The target is a MaoC-like domain-containing protein from Alphaproteobacteria.

Target sequence: MTRSDTPFGPVSGPDMADWCALLNDDNQIHLTREAAEAAGFGPRRVNPGPANLAYLMSAFMADDPDREITAVDARFVGNVLEDDNLVARTDGDEATLLRDGAPVVTATFTFGEPE

Starting binder: SKKKLRKLRISLLFDEENEGLSKEERLKNFLKAIKEILIYFVFQLIKRLGLDKEEIKELLDELAEIMEEVEPEVREKYENGPDDNEITIEIEIN

This is the structural model for those sequences.
């Protein structure tokens, strides 16, 4: 089995507004440090959870961008904060997004054959 | 065109992060994750085919149409399902 680690970050607080616009997400913990602090995360904006999956898809498809994904199983188990540094770890058809060594997203991808 | 259909099976679980959220907020999490997966496919197509601005707009319009078709299915499965934290759906992609 071959493991690959791809670093990402630091996570941009200002870029979260672009993510929110794309995802149609108006939750203020992604947009202001005040809201994030009120929710218990400190003065660091919280990345939209679904956007965290994008790190794994980017890392995984870099190995073979022509593979057709036919299934995605994604488990969102933690949060990513502004200024975090992340590692996207791929191992076969499995991927894990790590924040300081702890998983925040785990995913398994199923592939079909390209035509 | 849209003559060939591909099926994409998506299974999502939000561990502990759905605690304290309203049912509508939980549903939004599932829809956002599905949209993120589809947006990635759109970006992949843009890059591989070298699409111009008009072609990109057409793909984004198709994404919006897909999401409009997906939302009631996801809402029904979530509202009728036994598990507040997990959903599985199958989407047809052109």

Every structure here is a computed model of binder and target together, and every outcome is a prediction drawn from such models, not a measurement.

Q: Binder Ile37, in the first helix, rests against target Leu53, Met57 and Val72. What does the replacement I37K do?

A: Predicted affinity is far lower, and the model finds no reliable placement for the candidate. Burying a charge among three hydrophobic side chains is probably too costly.

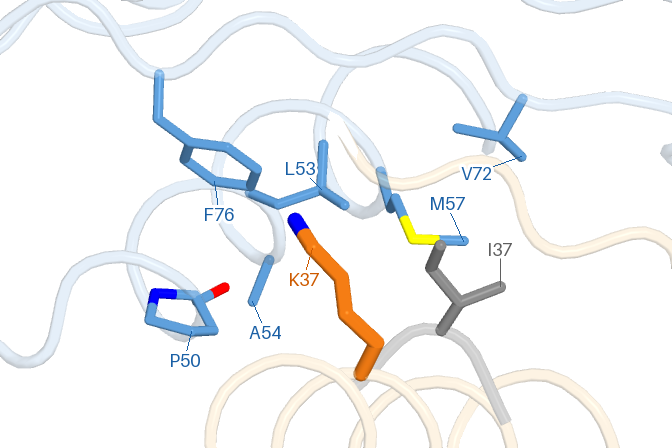
I37K, overlaid on the parent's pose, with the old side chain gray, the new one orange and target residues, including Leu53, Met57 and Val72, blue. Each close-up shows one of several predicted models, with close polar atoms joined by dashes; the text follows the consensus of the predictions, so the two can differ.

Q: On the binder's first strand, Phe14 lies against target Phe76. How does F14R fare?

A: The candidate is far less likely to bind, by the model, and its position is uncertain. Arginine presumably cannot reproduce the fit between two aromatic rings.

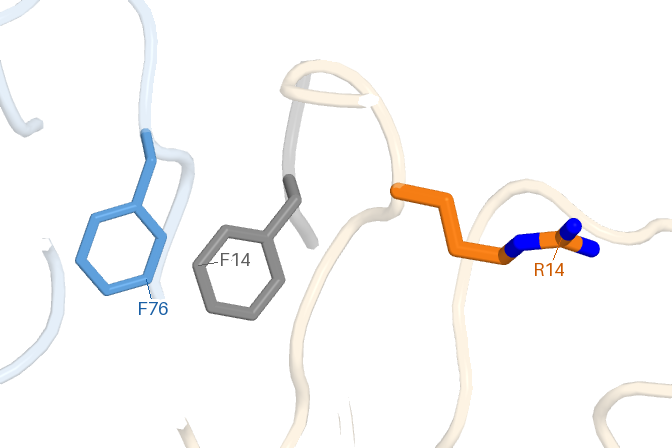
F14R beside target Phe76.

Q: Binder Arg9, on the same strand, forms backbone hydrogen bonds with target Thr70 and Val72 and touches Ala71. What about R9L?

A: It underperforms badly in silico, leaving no dependable complex to inspect. Leucine could make the same backbone bonds, so the contacts do not explain this; the position may prefer a polar side chain.

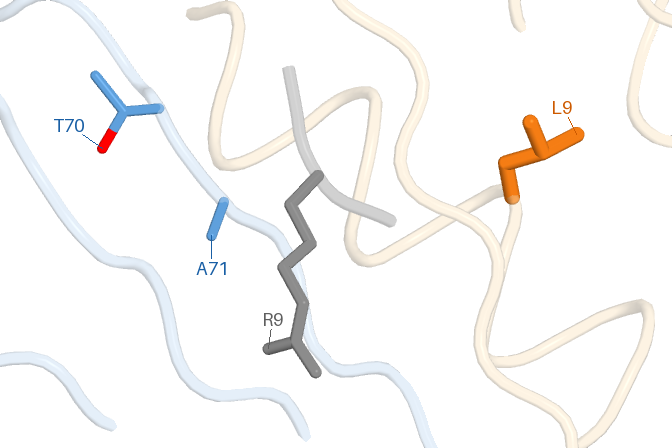
R9L, overlaid on the parent's pose, near target Thr70 and Ala71.

Q: Further along the strand, binder Leu12 only grazes target Ala74 and Phe76. Does L12T matter?

A: The candidate is predicted to bind more weakly, and the model cannot place it with confidence. Smaller, more polar threonine may give the paired strands less hydrophobic cover.

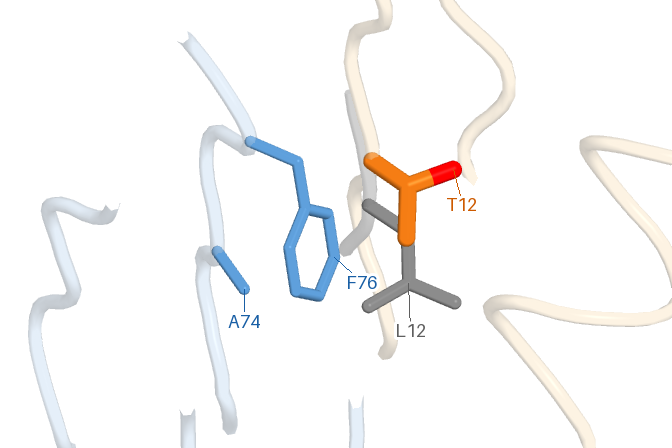
L12T with target Ala74 and Phe76.

Q: Binder Ile10, also on this strand, makes faint contact with target Val72. What follows from I10E?

A: Predicted affinity is much lower, with no trustworthy arrangement of the chains. A charge near valine may be unfavorable, or isoleucine's shape may help support the strand.

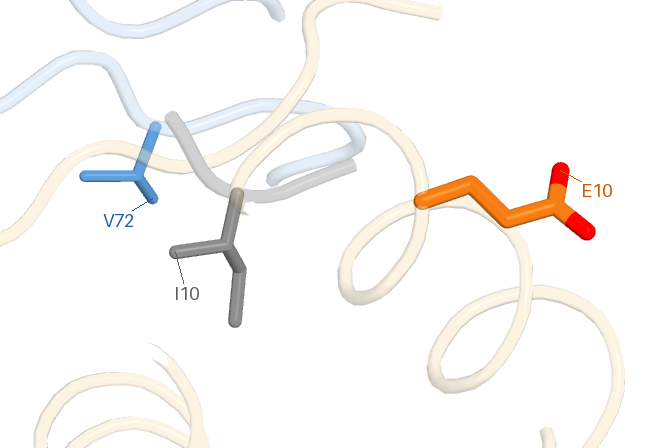
I10E, overlaid on the parent's pose, next to target Val72.

Q: Early in the strand, binder Arg6 lies against target Glu68 and forms a salt bridge with it. How does R6F compare?

A: It underperforms the parent in silico, and its docking is unclear. Phenylalanine cannot pair with a negative charge, which likely accounts for the loss. The starting binder remains the parent.

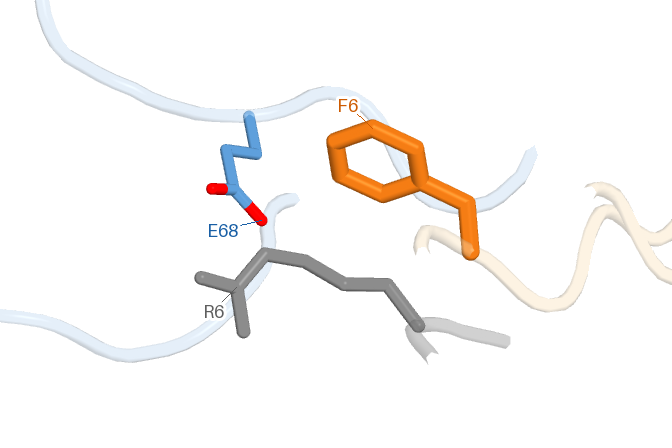
R6F beside target Glu68.

Q: Binder Asn18, in the loop after the strand, has no lasting contact with the target. What does N18Y do?

A: The candidate is predicted to bind far more tightly and becomes the parent. The binder shifts, and Tyr18 settles against target Gly49, Phe76, Gly78 and Asn79, with a hydrogen bond to Asn52. Binder Glu19 now touches target Ile29 and hydrogen bonds to the Gly49 backbone, while its own backbone bonds to target Asn79. The glycines probably leave room for a ring that anchors the loop.

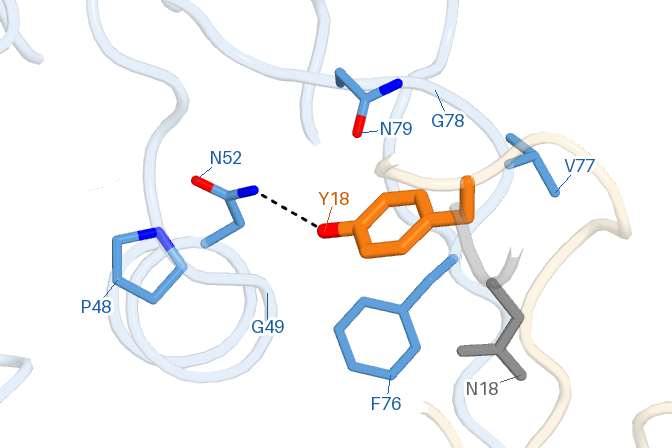
N18Y, with the old binder overlaid on the new pose, among target Gly49, Asn52, Phe76, Gly78 and Asn79.

Q: Binder Leu13 pairs its strand backbone with target Ala74 and Phe76 and leans on Arg75. With Tyr18 in place, how does L13T fare?

A: Predicted affinity is lower. Thr13 keeps those contacts, but binder Tyr18 loses target Gly49, and binder Glu19 loses target Ile29 and Gly49. Although threonine suits strands, it may alter how the following loop sits.

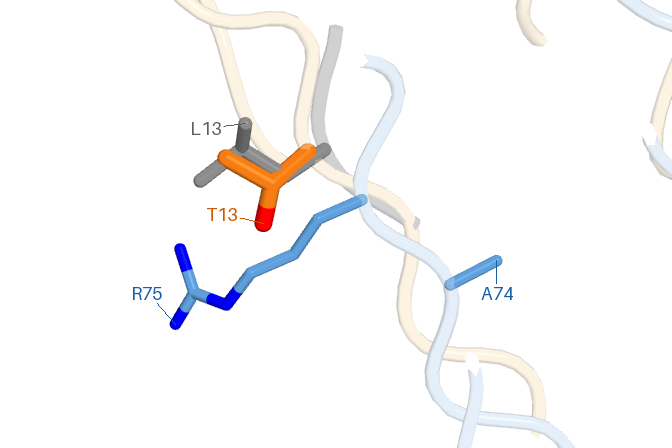
L13T with target Ala74 and Arg75.

Q: In that loop, binder Glu19 engages target Ile29, Gly49 and Asn79. What comes of E19A?

A: By the model, this candidate is less likely to bind. Ala19 merely brushes target Asn79, and binder Tyr18 loses target Gly49, though binder Lys35 picks up target Leu23. Alanine seems to lack the reach and polar tip needed to hold the loop down.

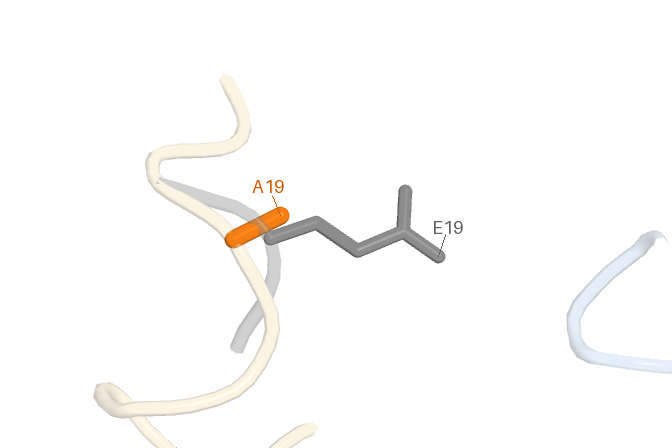
E19A, with the old binder overlaid on the new pose.

Q: Binder Lys47, late in the first helix, just skims target Asp64. Does K47I change anything?

A: It underperforms in silico. Ile47 has no stable target partner, and although binder Gln44 gains a hydrogen bond to the target's Arg67 backbone, the binder's loop loses its contacts with target Ile29 and Gly49. Losing a weak charge attraction may contribute, but the distant changes have no obvious explanation.

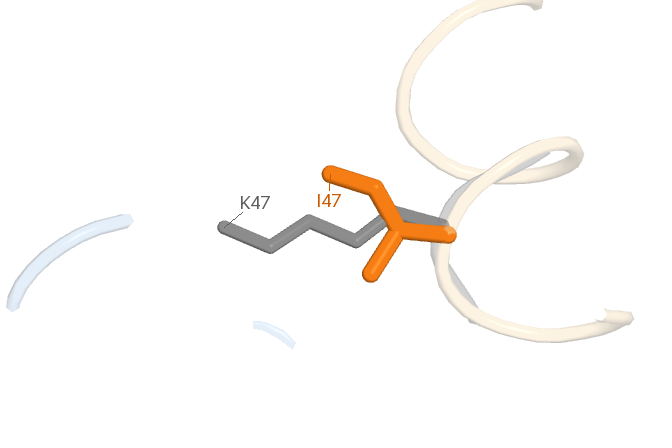
K47I, with the old binder overlaid on the new pose.

Q: In the same helix, binder Phe41 now rests on target Glu68. What happens with F41V?

A: The candidate is predicted to bind more weakly. Val41 makes no sustained target contact. Again binder Gln44 bonds to the target's Arg67 backbone while the loop lets go of target Ile29 and Gly49. Valine is probably too short to span the gap between helix and target.

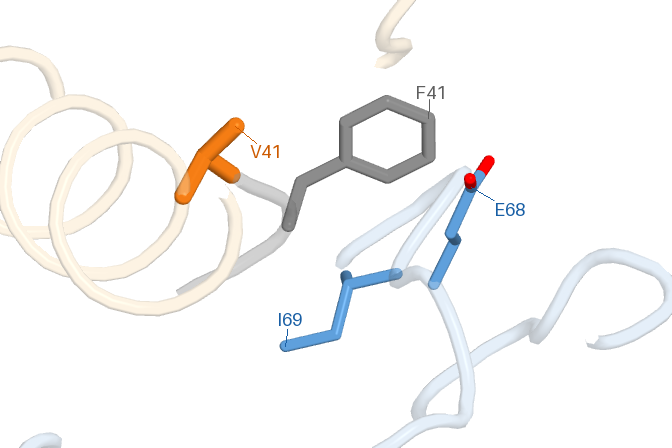
F41V near target Glu68 and Ile69.

Q: Earlier in the helix, binder Lys32 touches target Leu23, Asp25 and Pro50, with a salt bridge to Asp25. How does K32R compare?

A: Predicted affinity is higher, so Arg32 joins Tyr18 in the parent. Arginine gives up target Pro50 but keeps Leu23 and the Asp25 salt bridge, and adds hydrogen bonds to the target's backbone at Leu23 and Asn24. Its broad, donor-rich tip likely suits these carbonyls. Elsewhere, binder Glu19 gains a hydrogen bond to target His30 but approaches the like charge of Asp25, and binder Glu36 loses a bond to the target's Ala54 backbone.

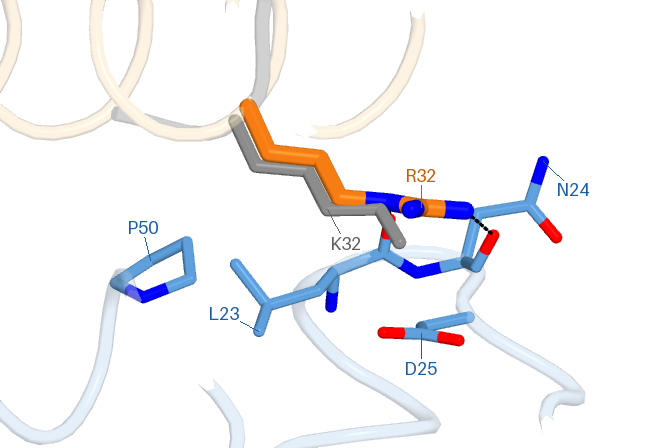
K32R with target Leu23, Asn24, Asp25 and Pro50.

Q: Binder Phe43, also in the helix, presses against target Met61. What does F43K do?

A: The model makes this candidate less likely to bind. Lys43 hardly reaches Met61. The binder also loses contacts from Leu8 to target Ala71 and from Arg48 to target Arg67, while its Glu36 trades target Met57 for Trp19. Methionine probably favors a nonpolar ring over a flexible, charged neighbor.

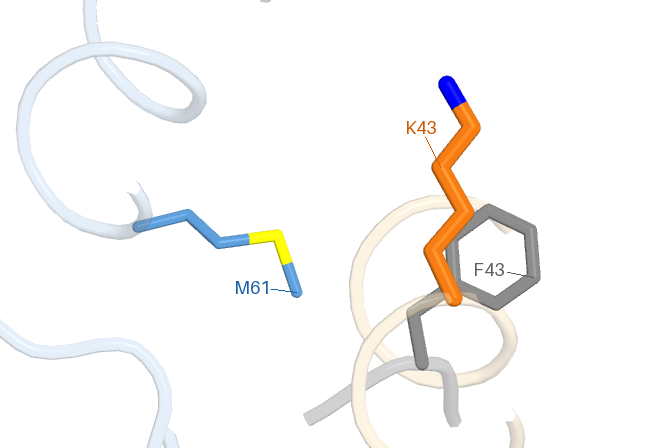
F43K beside target Met61.

Q: Binder Asn29, in the helix, lightly touches target Asp25 and Pro50. What about N29L?

A: It underperforms by a wide margin in silico. Binder Leu29 and Ala33 now sit against target Pro50, among other gains along the helix. However, binder Tyr18 loses target Gly49, binder Leu8 loses target Ala71, and binder Lys4 loses its salt bridge to target Glu115. The local fit may nudge the binder out of position elsewhere.

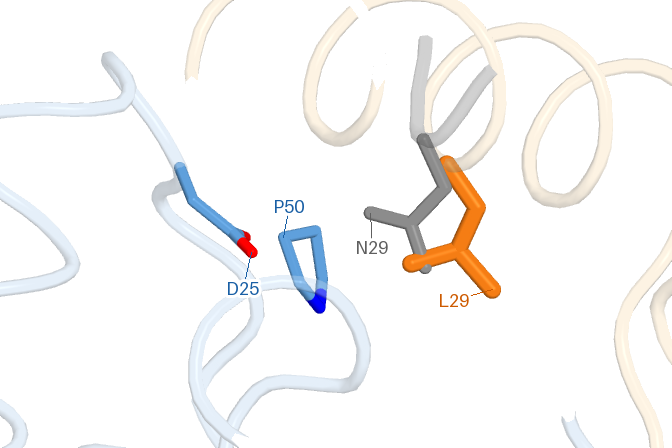
N29L near target Asp25 and Pro50.

Q: Back in the loop, binder Glu17 has a glancing contact with target Asn79. How does E17H fare?

A: Predicted affinity is essentially unchanged, and the parent is kept. His17 finds no consistent target partner, which suggests that this side chain contributes little to the interface.

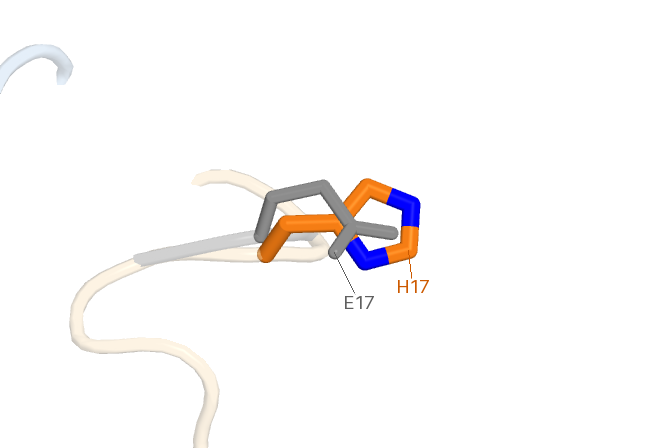
E17H in close-up.

Q: Binder Ile10 still only brushes target Val72 from the strand. What follows from I10Y?

A: The candidate is predicted to bind far more weakly. Tyr10 does rest on Val72, and binder Ser11 gains a hydrogen bond to target Arg75, but binder Leu8 loses target Ile69 and Ala71, and binder Arg48 loses target Asp66. Taken with I10E, this suggests a position that needs a compact hydrophobic side chain.

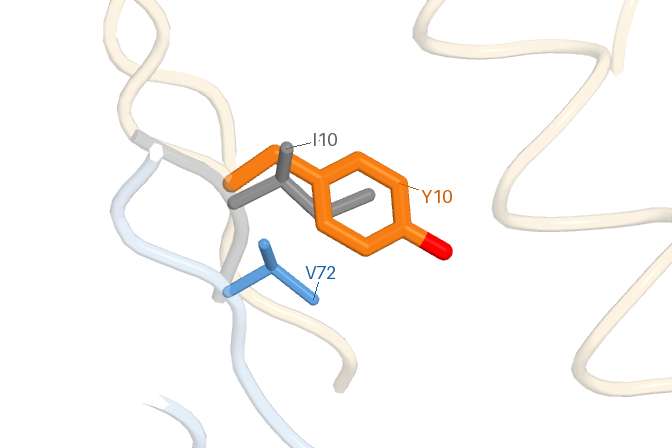
I10Y next to target Val72.

Q: Binder Arg9 still pairs its backbone with target Thr70 and Val72 and touches Ala71. What does the charge reversal R9E do?

A: It performs about as well as the parent in silico and is not carried forward. Glu9 keeps the same contacts. Binder Gln44 gains target Met61, while binder Glu36 and Tyr40 lose target Met57 and Ile69, respectively. Polarity may matter more here than the sign of the charge, though R9L was tried on a different parent.

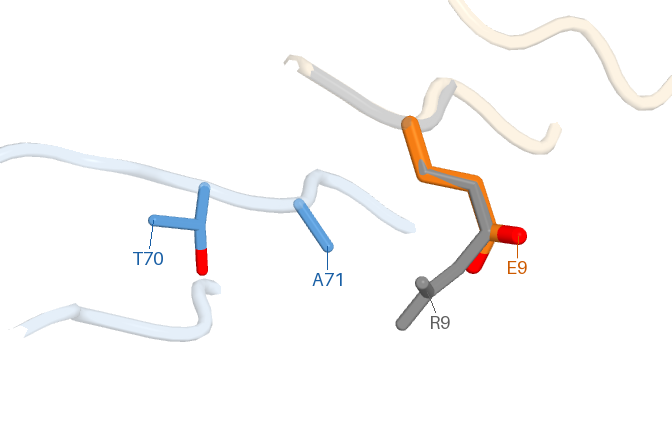
R9E with target Thr70 and Ala71.

The best design overall carries N18Y and K32R. Its predicted affinity is far higher than the starting binder's, and its interface is modelled with confidence.

Final binder: SKKKLRKLRISLLFDEEYEGLSKEERLKNFLRAIKEILIYFVFQLIKRLGLDKEEIKELLDELAEIMEEVEPEVREKYENGPDDNEITIEIEIN

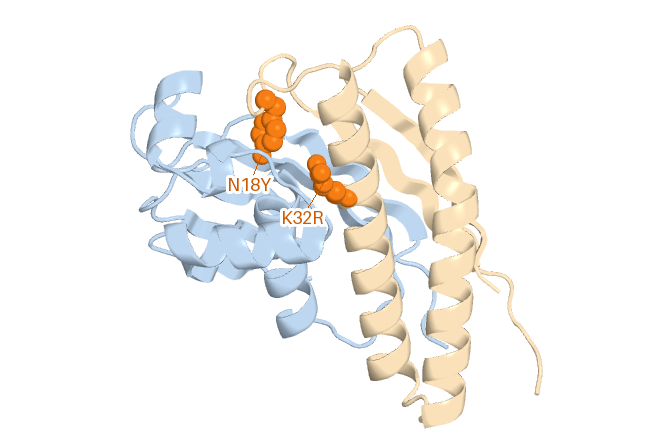
The final complex, with the target pale blue, the binder pale orange and the side chains from N18Y and K32R as orange spheres.

The predictions favor a binder whose strand pairs, through the backbones of residues 9, 11, 13 and the adjoining 15, with the target from Thr70 to Phe76. Along that strand they prefer a positive Arg6 facing target Glu68, a polar residue at 9, compact hydrophobic Ile10, leucines at 12 and 13, and aromatic Phe14 against target Phe76. In the binder's loop, they favor Tyr18 filling the space by target Gly49 and Gly78 and bonding to Asn52, with a long, polar Glu19 reaching target Ile29 and His30.

On the binder's helix, they favor Arg32 for target Asp25 and the nearby backbone, hydrophobic Ile37 against target Leu53 and Val72, and large rings at 41 and 43 for target Glu68, Ile69 and Met61. They disfavor charges at the hydrophobic positions, shorter side chains at binder positions 19 and 41, and hydrophobic replacements at 9, 29 and 47. They also warn against judging a replacement by its local contacts alone, since a new contact at binder position 10 or 29 can come with losses elsewhere.